Q: The target is bacterial large ribosomal subunit protein uL22, with the sequence: MDSRAVTRYISQSSRKIRKTLALVKGKNVDHALNILHFSKEKAATVIEKTLRSALSNLMQGEEGQDVSADSVTIKEAFVNGGPVQKRFRARAQGRAARIRRPSSHLTIVITDGKN

The starting minibinder is: MSKEEKREELEERLAELIEMAVDAIYLYGKAKKEAERAGGGPEYKKLERIQREEVRRLNFIKEEAKEVKEKLRNL

Co-folded model of the target and the binder:
Amino acid sequence: MDSRAVTRYISQSSRKIRKTLALVKGKNVDHALNILHFSKEKAATVIEKTLRSALSNLMQGEEGQDVSADSVTIKEAFVNGGPVQKRFRARAQGRAARIRRPSSHLTIVITDGKN
Amino acid sequence: MSKEEKREELEERLAELIEMAVDAIYLYGKAKKEAERAGGGPEYKKLERIQREEVRRLNFIKEEAKEVKEKLRNL
């Protein structure tokens, strides 16, 4: 069975998130959590949080009874929404400029290997 | 105690159990990864014992969570 988590409105570019995501895609969740926990990449924190959320969702359901410590893998992991950011700072006596933040959205799908 | 208060208490307990289960999986993976680096000897045996302890803890948490889920279902 699959479980999914989404983290929206991440203030990091989708490219940077994808770079870190490549470290864990397709791995067992127990292994991936450790990679992310000790990673120095900024994106690792949000990826770990999203992965923990997906695992929590799986454990809450009836599927949680069948989960072994090493039976869960990352089935899919992707980032949507590239930032089109035009960031204008106020110059000397300038108008206040609207600042748009990155709106990257991270999706992680995990599976317990049962079809 | 009201039905709503009991539901809230059970939901809080379930959230705690789920967080503990997620942590057990992480700690199992940490010990497993460290054991792969250690090779053999006393350090390896210590790390294998930790792995078994986390598996037992995860199983205990899952059984408690099953009981809480059933109580919630029956409210």
């Amino acid at each position: 069975m699959d479980s999914r988590a989404v983290t929206r409105y991440i203030s990091q570019s989708s490219r940077k998130i994808r770079k870190t995501l490549a470290l864990v895609k397709g791995k067992n969740v127990d292994h991936a959590l450790n990679i992310l926990h000790f990673s120095k990449e900024k994106a690792a924190t949000v990826i770990e949080k999203t992965l923990r959320s997906a695992l929590s969702n799986l454990m809450q359901g009836e599927e949680g009874q069948d989960v072994s410590a090493d039976s869960v893998t990352i089935k899919e992991a992707f980032v949507n929404g590239g930032p089109v950011q035009k960031r204008f700072r106020a110059r000397a006596q300038g108008r206040a400029a609207r600042i748009r933040r990155p709106s990257s959205h991270l999706t992680i799908v995990i599976t317990d290997g049962k079809n | 105690m009201s039905k709503e208060e009991k539901r809230e208490e059970l939901e809080e307990r379930l959230a705690e159990l789920i967080e503990m289960a997620v942590d057990a999986i992480y700690l199992y993976g940490k010990a497993k990864k460290e054991a792969e680096r250690a090779g053999g000897g006393p350090e390896y045996k210590k790390l294998e014992r930790i792995q078994r302890e986390e598996v037992r803890r995860l199983n205990f948490i899952k059984e408690e969570a099953k009981e809480v889920k059933e109580k919630l279902r029956n409210l």

A: All structures and outcomes here are computed predictions, untested by experiment.

Q: What happens with K33Q, in the binder's first helix?

A: K33 has no stable contact with the target. The mutant ranks worse, so the starting design stays. Q33 rests against target H31 and N34, while binder K62 loses its backbone hydrogen bond to target Q65. These changes do not clearly explain the drop.

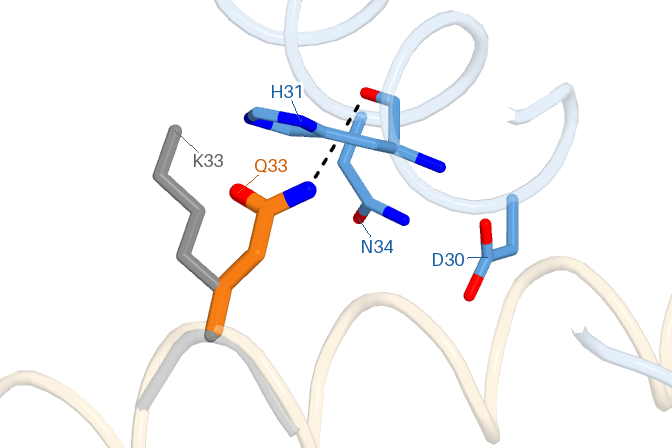
K33Q is shown near target D30, H31 and N34, with the old side chain gray, the new one orange and target residues blue. The close-ups each come from a single predicted structure, whose polar contacts are dashed; the text counts only contacts that most of the models share.

Q: What about D23E in the first helix together with E63N in the second?

A: Binder D23 forms a salt bridge with target R52, and binder E63 only grazes target Q65. The pair is predicted to bind far worse, and the binder cannot be placed reliably. Glutamate keeps the charge, but its extra length may suit the bridge poorly. Either mutation could be responsible.

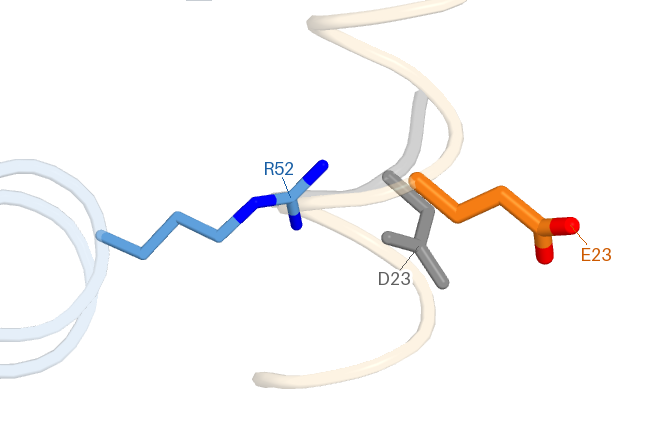
D23E is overlaid on the earlier design's pose, beside target R52.

Q: How do L58M and K66A, both in the second helix, fare?

A: L58 sits against target loop residues S68 and A69, and K66 against target Q65. Predicted affinity is far lower, with no dependable binding arrangement. Methionine is more flexible than leucine and alanine lacks lysine's reach, so either could loosen this helix's hold.

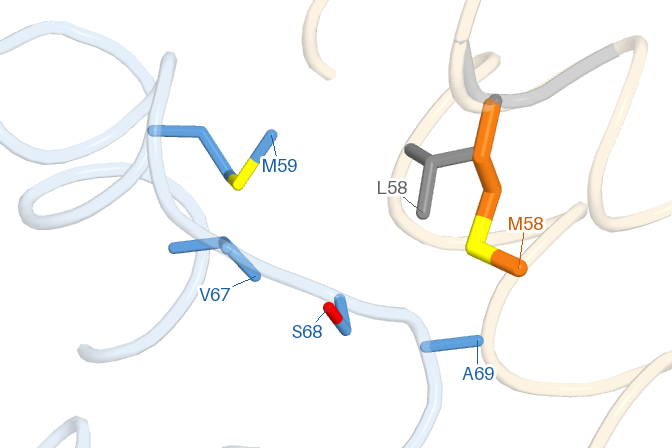
L58M is superimposed on the earlier design's pose, with target M59, V67, S68 and A69.

Q: And I25F, in the first helix?

A: I25 nestles against target D30 and L55, which lie on separate helices. This mutant ranks far worse, and its position on the target is uncertain. The space between those helices may be too tight for an aromatic ring.

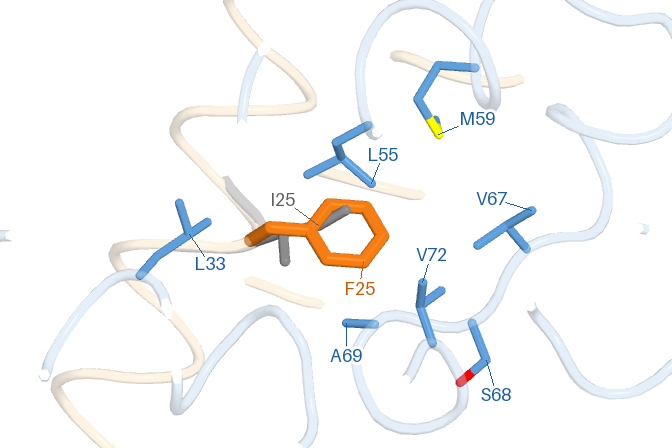
I25F appears among target L33, L55, M59, V67 and A69.

Q: What does K62I do in the second helix?

A: K62 lies along target M59 and Q65. It hydrogen-bonds to the backbone of target Q65 and V67, and its own backbone bonds to Q65. The mutant is predicted to bind far worse, and no trustworthy complex emerges. Isoleucine, short and branched near the backbone, probably cannot follow the path of lysine's long chain.

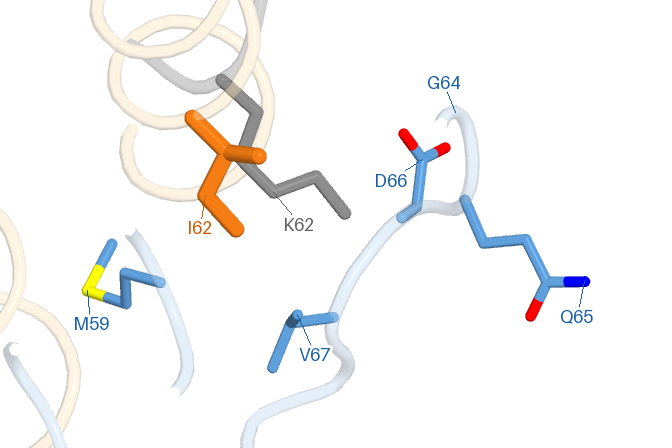
K62I is shown with target M59, Q65 and V67.

Q: How about Y26F, in the first helix?

A: Y26 covers L33, N34 and H37 on a target helix, with a backbone hydrogen bond to N34. The mutant ranks better and becomes the best design so far. F26 keeps those contacts and adds target F38. Elsewhere, binder E63 gains a hydrogen bond to target Q65, while binder K62 loses its backbone bond to that residue. Removing the hydroxyl likely lets the ring settle into this partly aromatic patch.

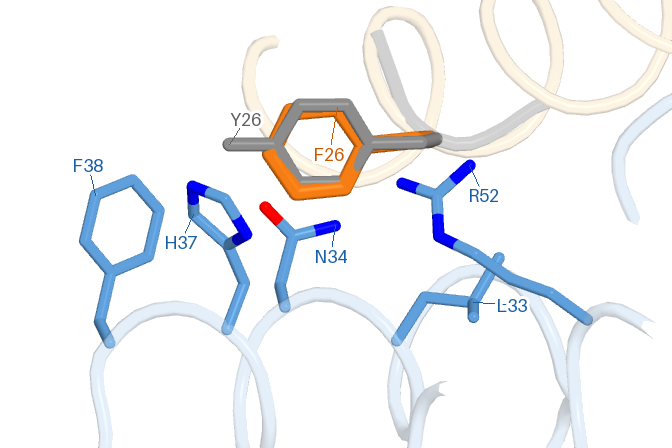
Y26F is shown with target L33, N34, H37, F38 and R52.

Q: With F26 carried forward, what does G29Q do, one turn along?

A: G29 only brushes target D30 and N34. Predicted affinity is far lower, and the binder has no reliable placement. Glycine's lack of a side chain may be what lets the binder and target helices approach closely here.

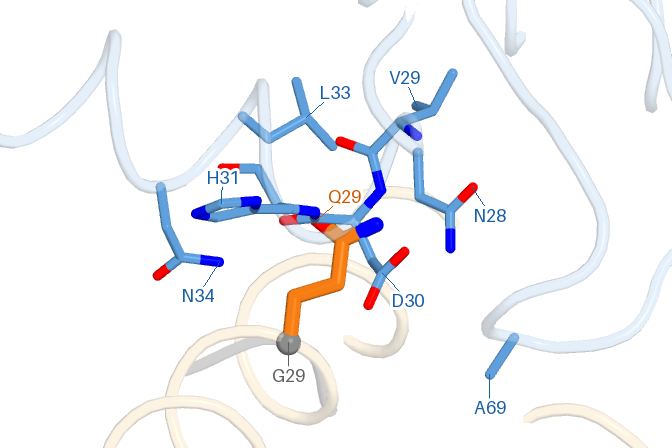
G29Q is overlaid on the earlier design's pose, near target D30, H31, L33 and N34.

Q: What about pairing K30R in the first helix with K62M in the second?

A: Binder K30 is marginally in touch with target N34 and F38. K62 lies against target M59 and Q65 and bonds to the target backbone at Q65 and V67. The mutant ranks about the same and is not kept.

R30 leans on target F38, while M62 preserves the packing and makes a backbone hydrogen bond to target Q65. Binder A21 and V22 gain contact with target M59, but binder L58 loses target S68. Set beside K62I, this suggests that a long, unbranched chain matters more than charge at position 62, though R30 could be masking a loss.

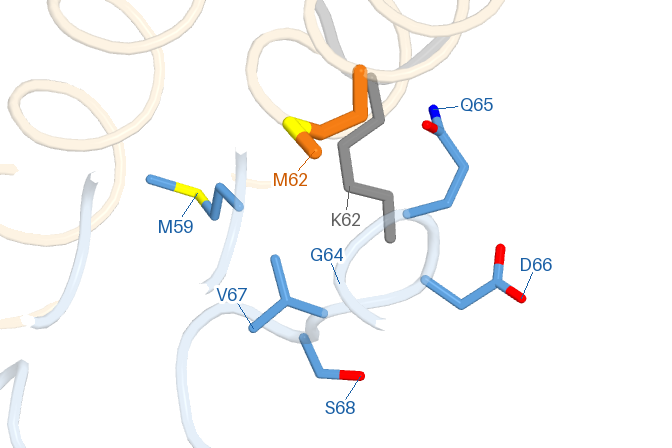
K62M appears beside target M59, Q65, V67 and S68.

Q: How does I25R fare in the first helix?

A: I25 contacts target D30 and L55. With arginine, the design is predicted to bind far worse and finds no convincing fit. Although target D30 offers an opposite charge, this result and I25F both point to a site that needs a compact hydrophobic side chain.

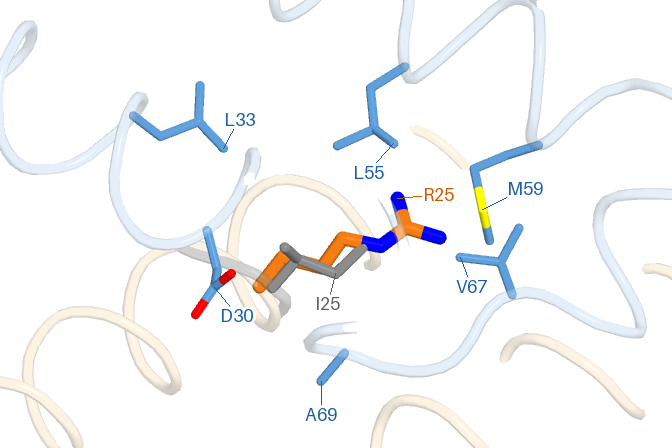
I25R is laid over the earlier design's pose, with target D30, L33, L55 and M59.

Q: And I18A, earlier in that helix?

A: I18 rests on S56, M59 and Q60 of a target helix. The mutant ranks far worse. A18 retains only S56. Binder Y28 also loses target D30, binder L58 loses target S68, and binder E63 loses its bond to target Q65. The cost may come from lost packing that nothing replaces, more than from small size itself.

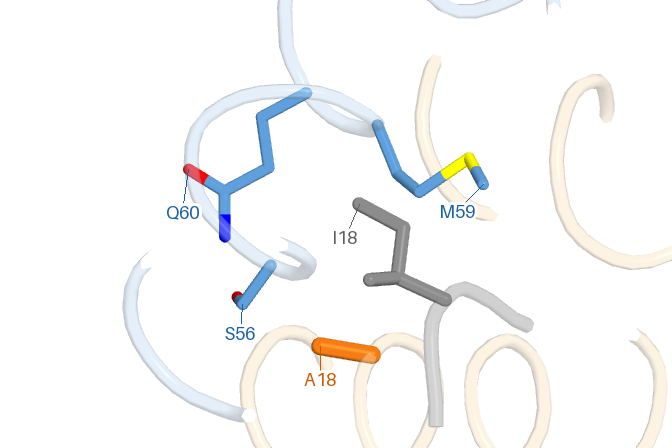
I18A is shown facing target S56, M59 and Q60.

Q: What happens with Y28R in the first helix plus K69S in the second?

A: Y28 contacts target D30, A69 and D70, hydrogen-bonding to D70. Binder K69 leans on target Q60 and bonds to the backbone of target M59, Q60 and G61. Predicted affinity is far lower, and the binding geometry is unresolved. Arginine may not replace the ring's packing, and serine is probably too short to reach the carbonyls at the target helix's end. The two effects cannot be separated.

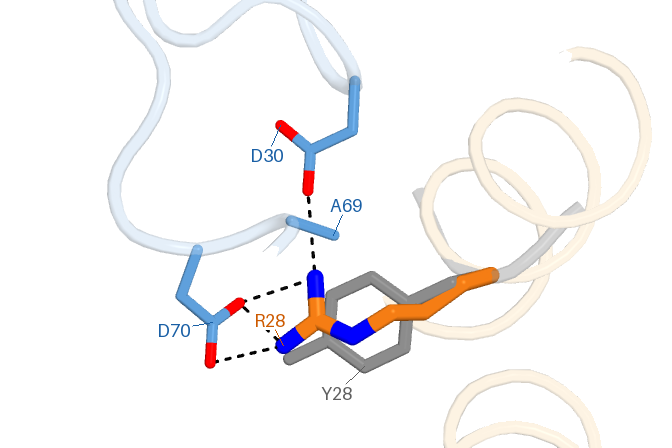
Y28R is shown with target D30, A69 and D70.

Q: What about V22Y, in the first helix?

A: V22 tucks against target R52 and L55. This one ranks far worse, leaving no credible placement. Tyrosine is probably too large for a spot where the helices meet closely.

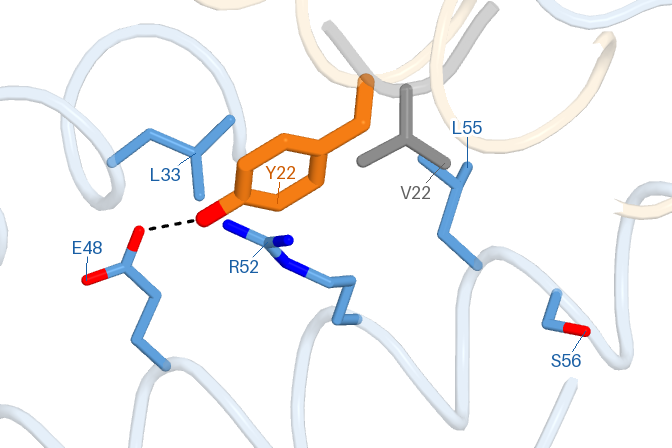
V22Y appears among target L33, E48, R52, L55 and S56.

Q: What does K45E do in the second helix?

A: K45 makes no lasting contact with the target. The mutant is predicted to bind better, so E45 joins F26 in the best design so far. E45 has no stable target contact either. Binder K30 now rests on target F38, and binder E63 loses its bond to target Q65. The charge reversal might act indirectly, but the contacts do not explain the gain.

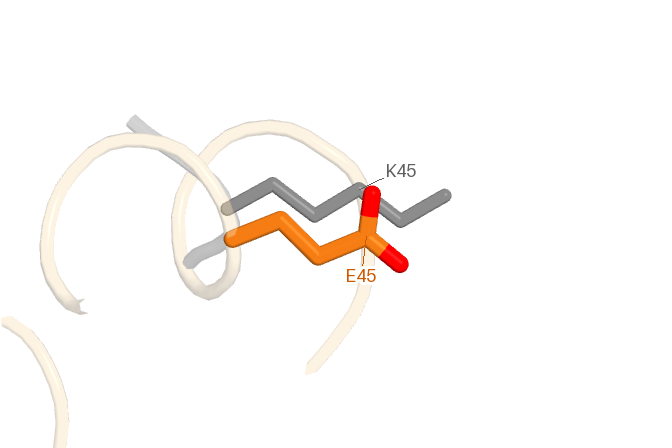
K45E is shown with no target residue near enough to draw.

Q: How do V22F and F26L fare together in the first helix?

A: V22 meets target R52 and L55, while F26 spans target L33, N34, H37 and F38. Predicted affinity is far lower, and the complex is too uncertain to read contacts from. A ring at position 22 may crowd the site, as suspected for V22Y, and leucine may cover the aromatic patch less well. Neither mutation is isolated here.

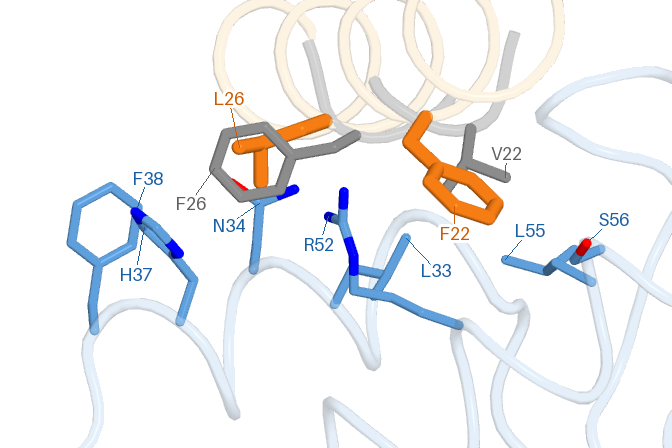
V22F and F26L are shown with target L33, N34, H37, F38, R52 and L55.

Q: And D23L with Y28Q, in the same helix?

A: D23 pairs with target R52, and Y28 lies against target D30, A69 and D70, with a hydrogen bond to D70. The mutant ranks far worse. L23 has no persistent target contact and Q28 keeps only target A69, which binder I25 now also reaches. Losing the salt bridge, the ring's broad contact, or both is the likely cause.

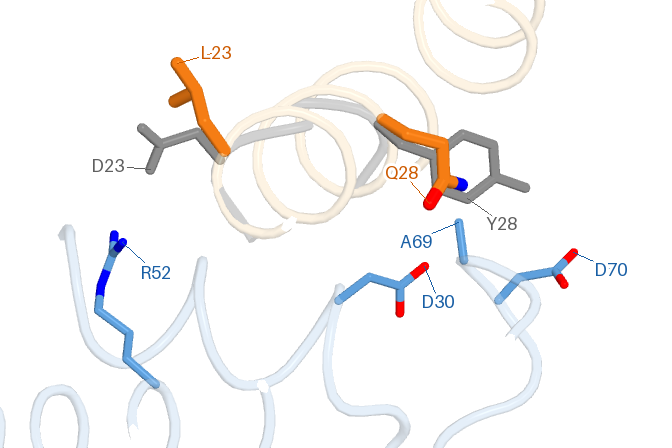
D23L and Y28Q appear with target D30, R52, A69 and D70.

Q: What about L58K, in the second helix?

A: L58 sits on the target loop at S68 and A69. The lysine mutant is predicted to bind far worse. K58 merely skims target V67. Despite some new contacts elsewhere, binder Y28 loses target A69, and binder K62 loses both target M59 and its bond to the target backbone at Q65. The loop seems to favor a nonpolar partner that also keeps neighboring side chains seated.

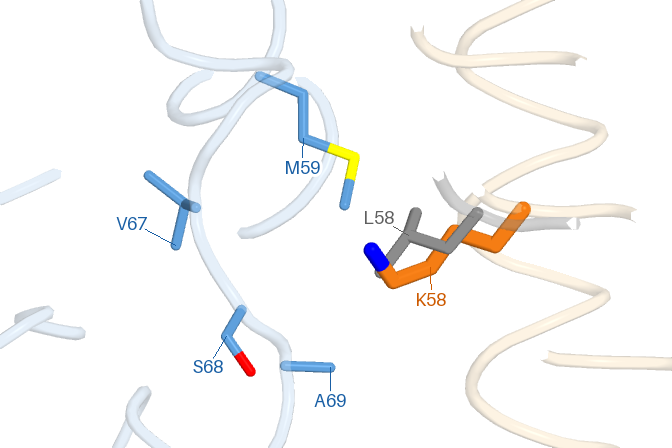
L58K is shown near target M59, V67, S68 and A69.

Q: What happens when I18G is combined with K33Q in the first helix?

A: I18 contacts target S56, M59 and Q60, while K33 has no regular partner on the target. The mutant ranks better, and both mutations are kept.

G18 only grazes those same residues, and Q33 rests on target H31. Binder L14 now reaches target Q60, binder A21 meets target M59, and binder E19 forms a salt bridge with target R52. Hydrogen bonds from binder Y28 to target D70 and from binder K69 to the target Q60 backbone disappear.

Glycine may let the helix move closer, so that its neighbors take over the packing, a compensation not seen with alanine. Yet I18A and K33Q each lower the rank of an earlier design, so the credit belongs to the pair in this setting.

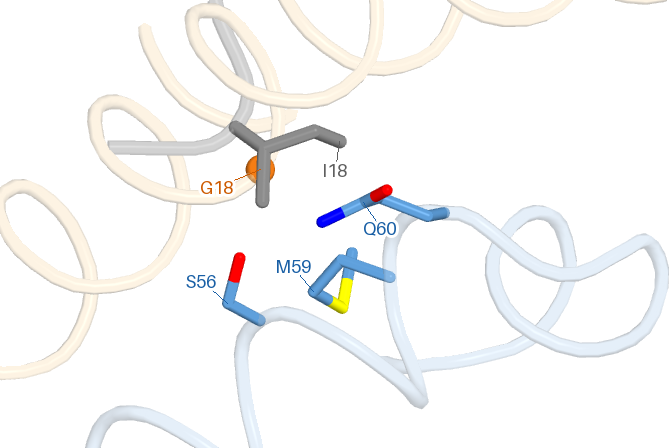
I18G is shown facing target S56, M59 and Q60.

Q: Which design is best overall?

A: The one carrying I18G, Y26F, K33Q and K45E. It ranks far better than the start, and its interface is predicted with confidence. Its sequence is: MSKEEKREELEERLAELGEMAVDAIFLYGKAKQEAERAGGGPEYEKLERIQREEVRRLNFIKEEAKEVKEKLRNL

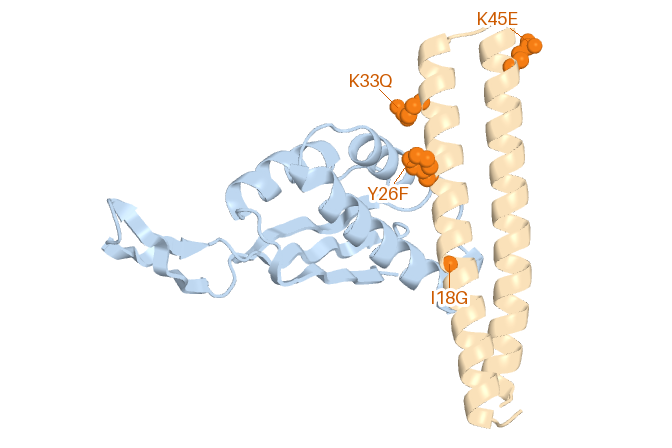
The whole final complex is shown with the target pale blue, the binder pale orange and side chains that differ from the start as orange spheres.

Q: What does this target want from a binder?

A: The predictions favor a first helix that fits closely against the target's helices. That means compact hydrophobic side chains at binder positions 22 and 25, against target L55, and glycine at 29. Phenylalanine at 26 suits the patch formed by target L33, N34, H37 and F38. Binder E19 and D23 offer negative charges to target R52, and binder Y28 spans target D30, A69 and D70, though the evidence for these comes from contacts and paired mutations. Glycine at 18 is favored alongside Q33, with binder L14 and A21 covering target Q60 and M59.

On the binder's second helix, the predictions favor leucine at 58 against the target loop and a long, unbranched side chain at 62 along target M59 and Q65. Binder K66, K69 and R73 reach target Q65, the target backbone at M59 and G61, and target E62, respectively. Glutamate at binder position 45 is favored without a stable contact.

The changes to avoid, going by predicted binding, are aromatic rings at binder positions 22 or 25, arginine at 25, glutamine at 29, lysine at 58, isoleucine at 62, and I18A or K33Q alone.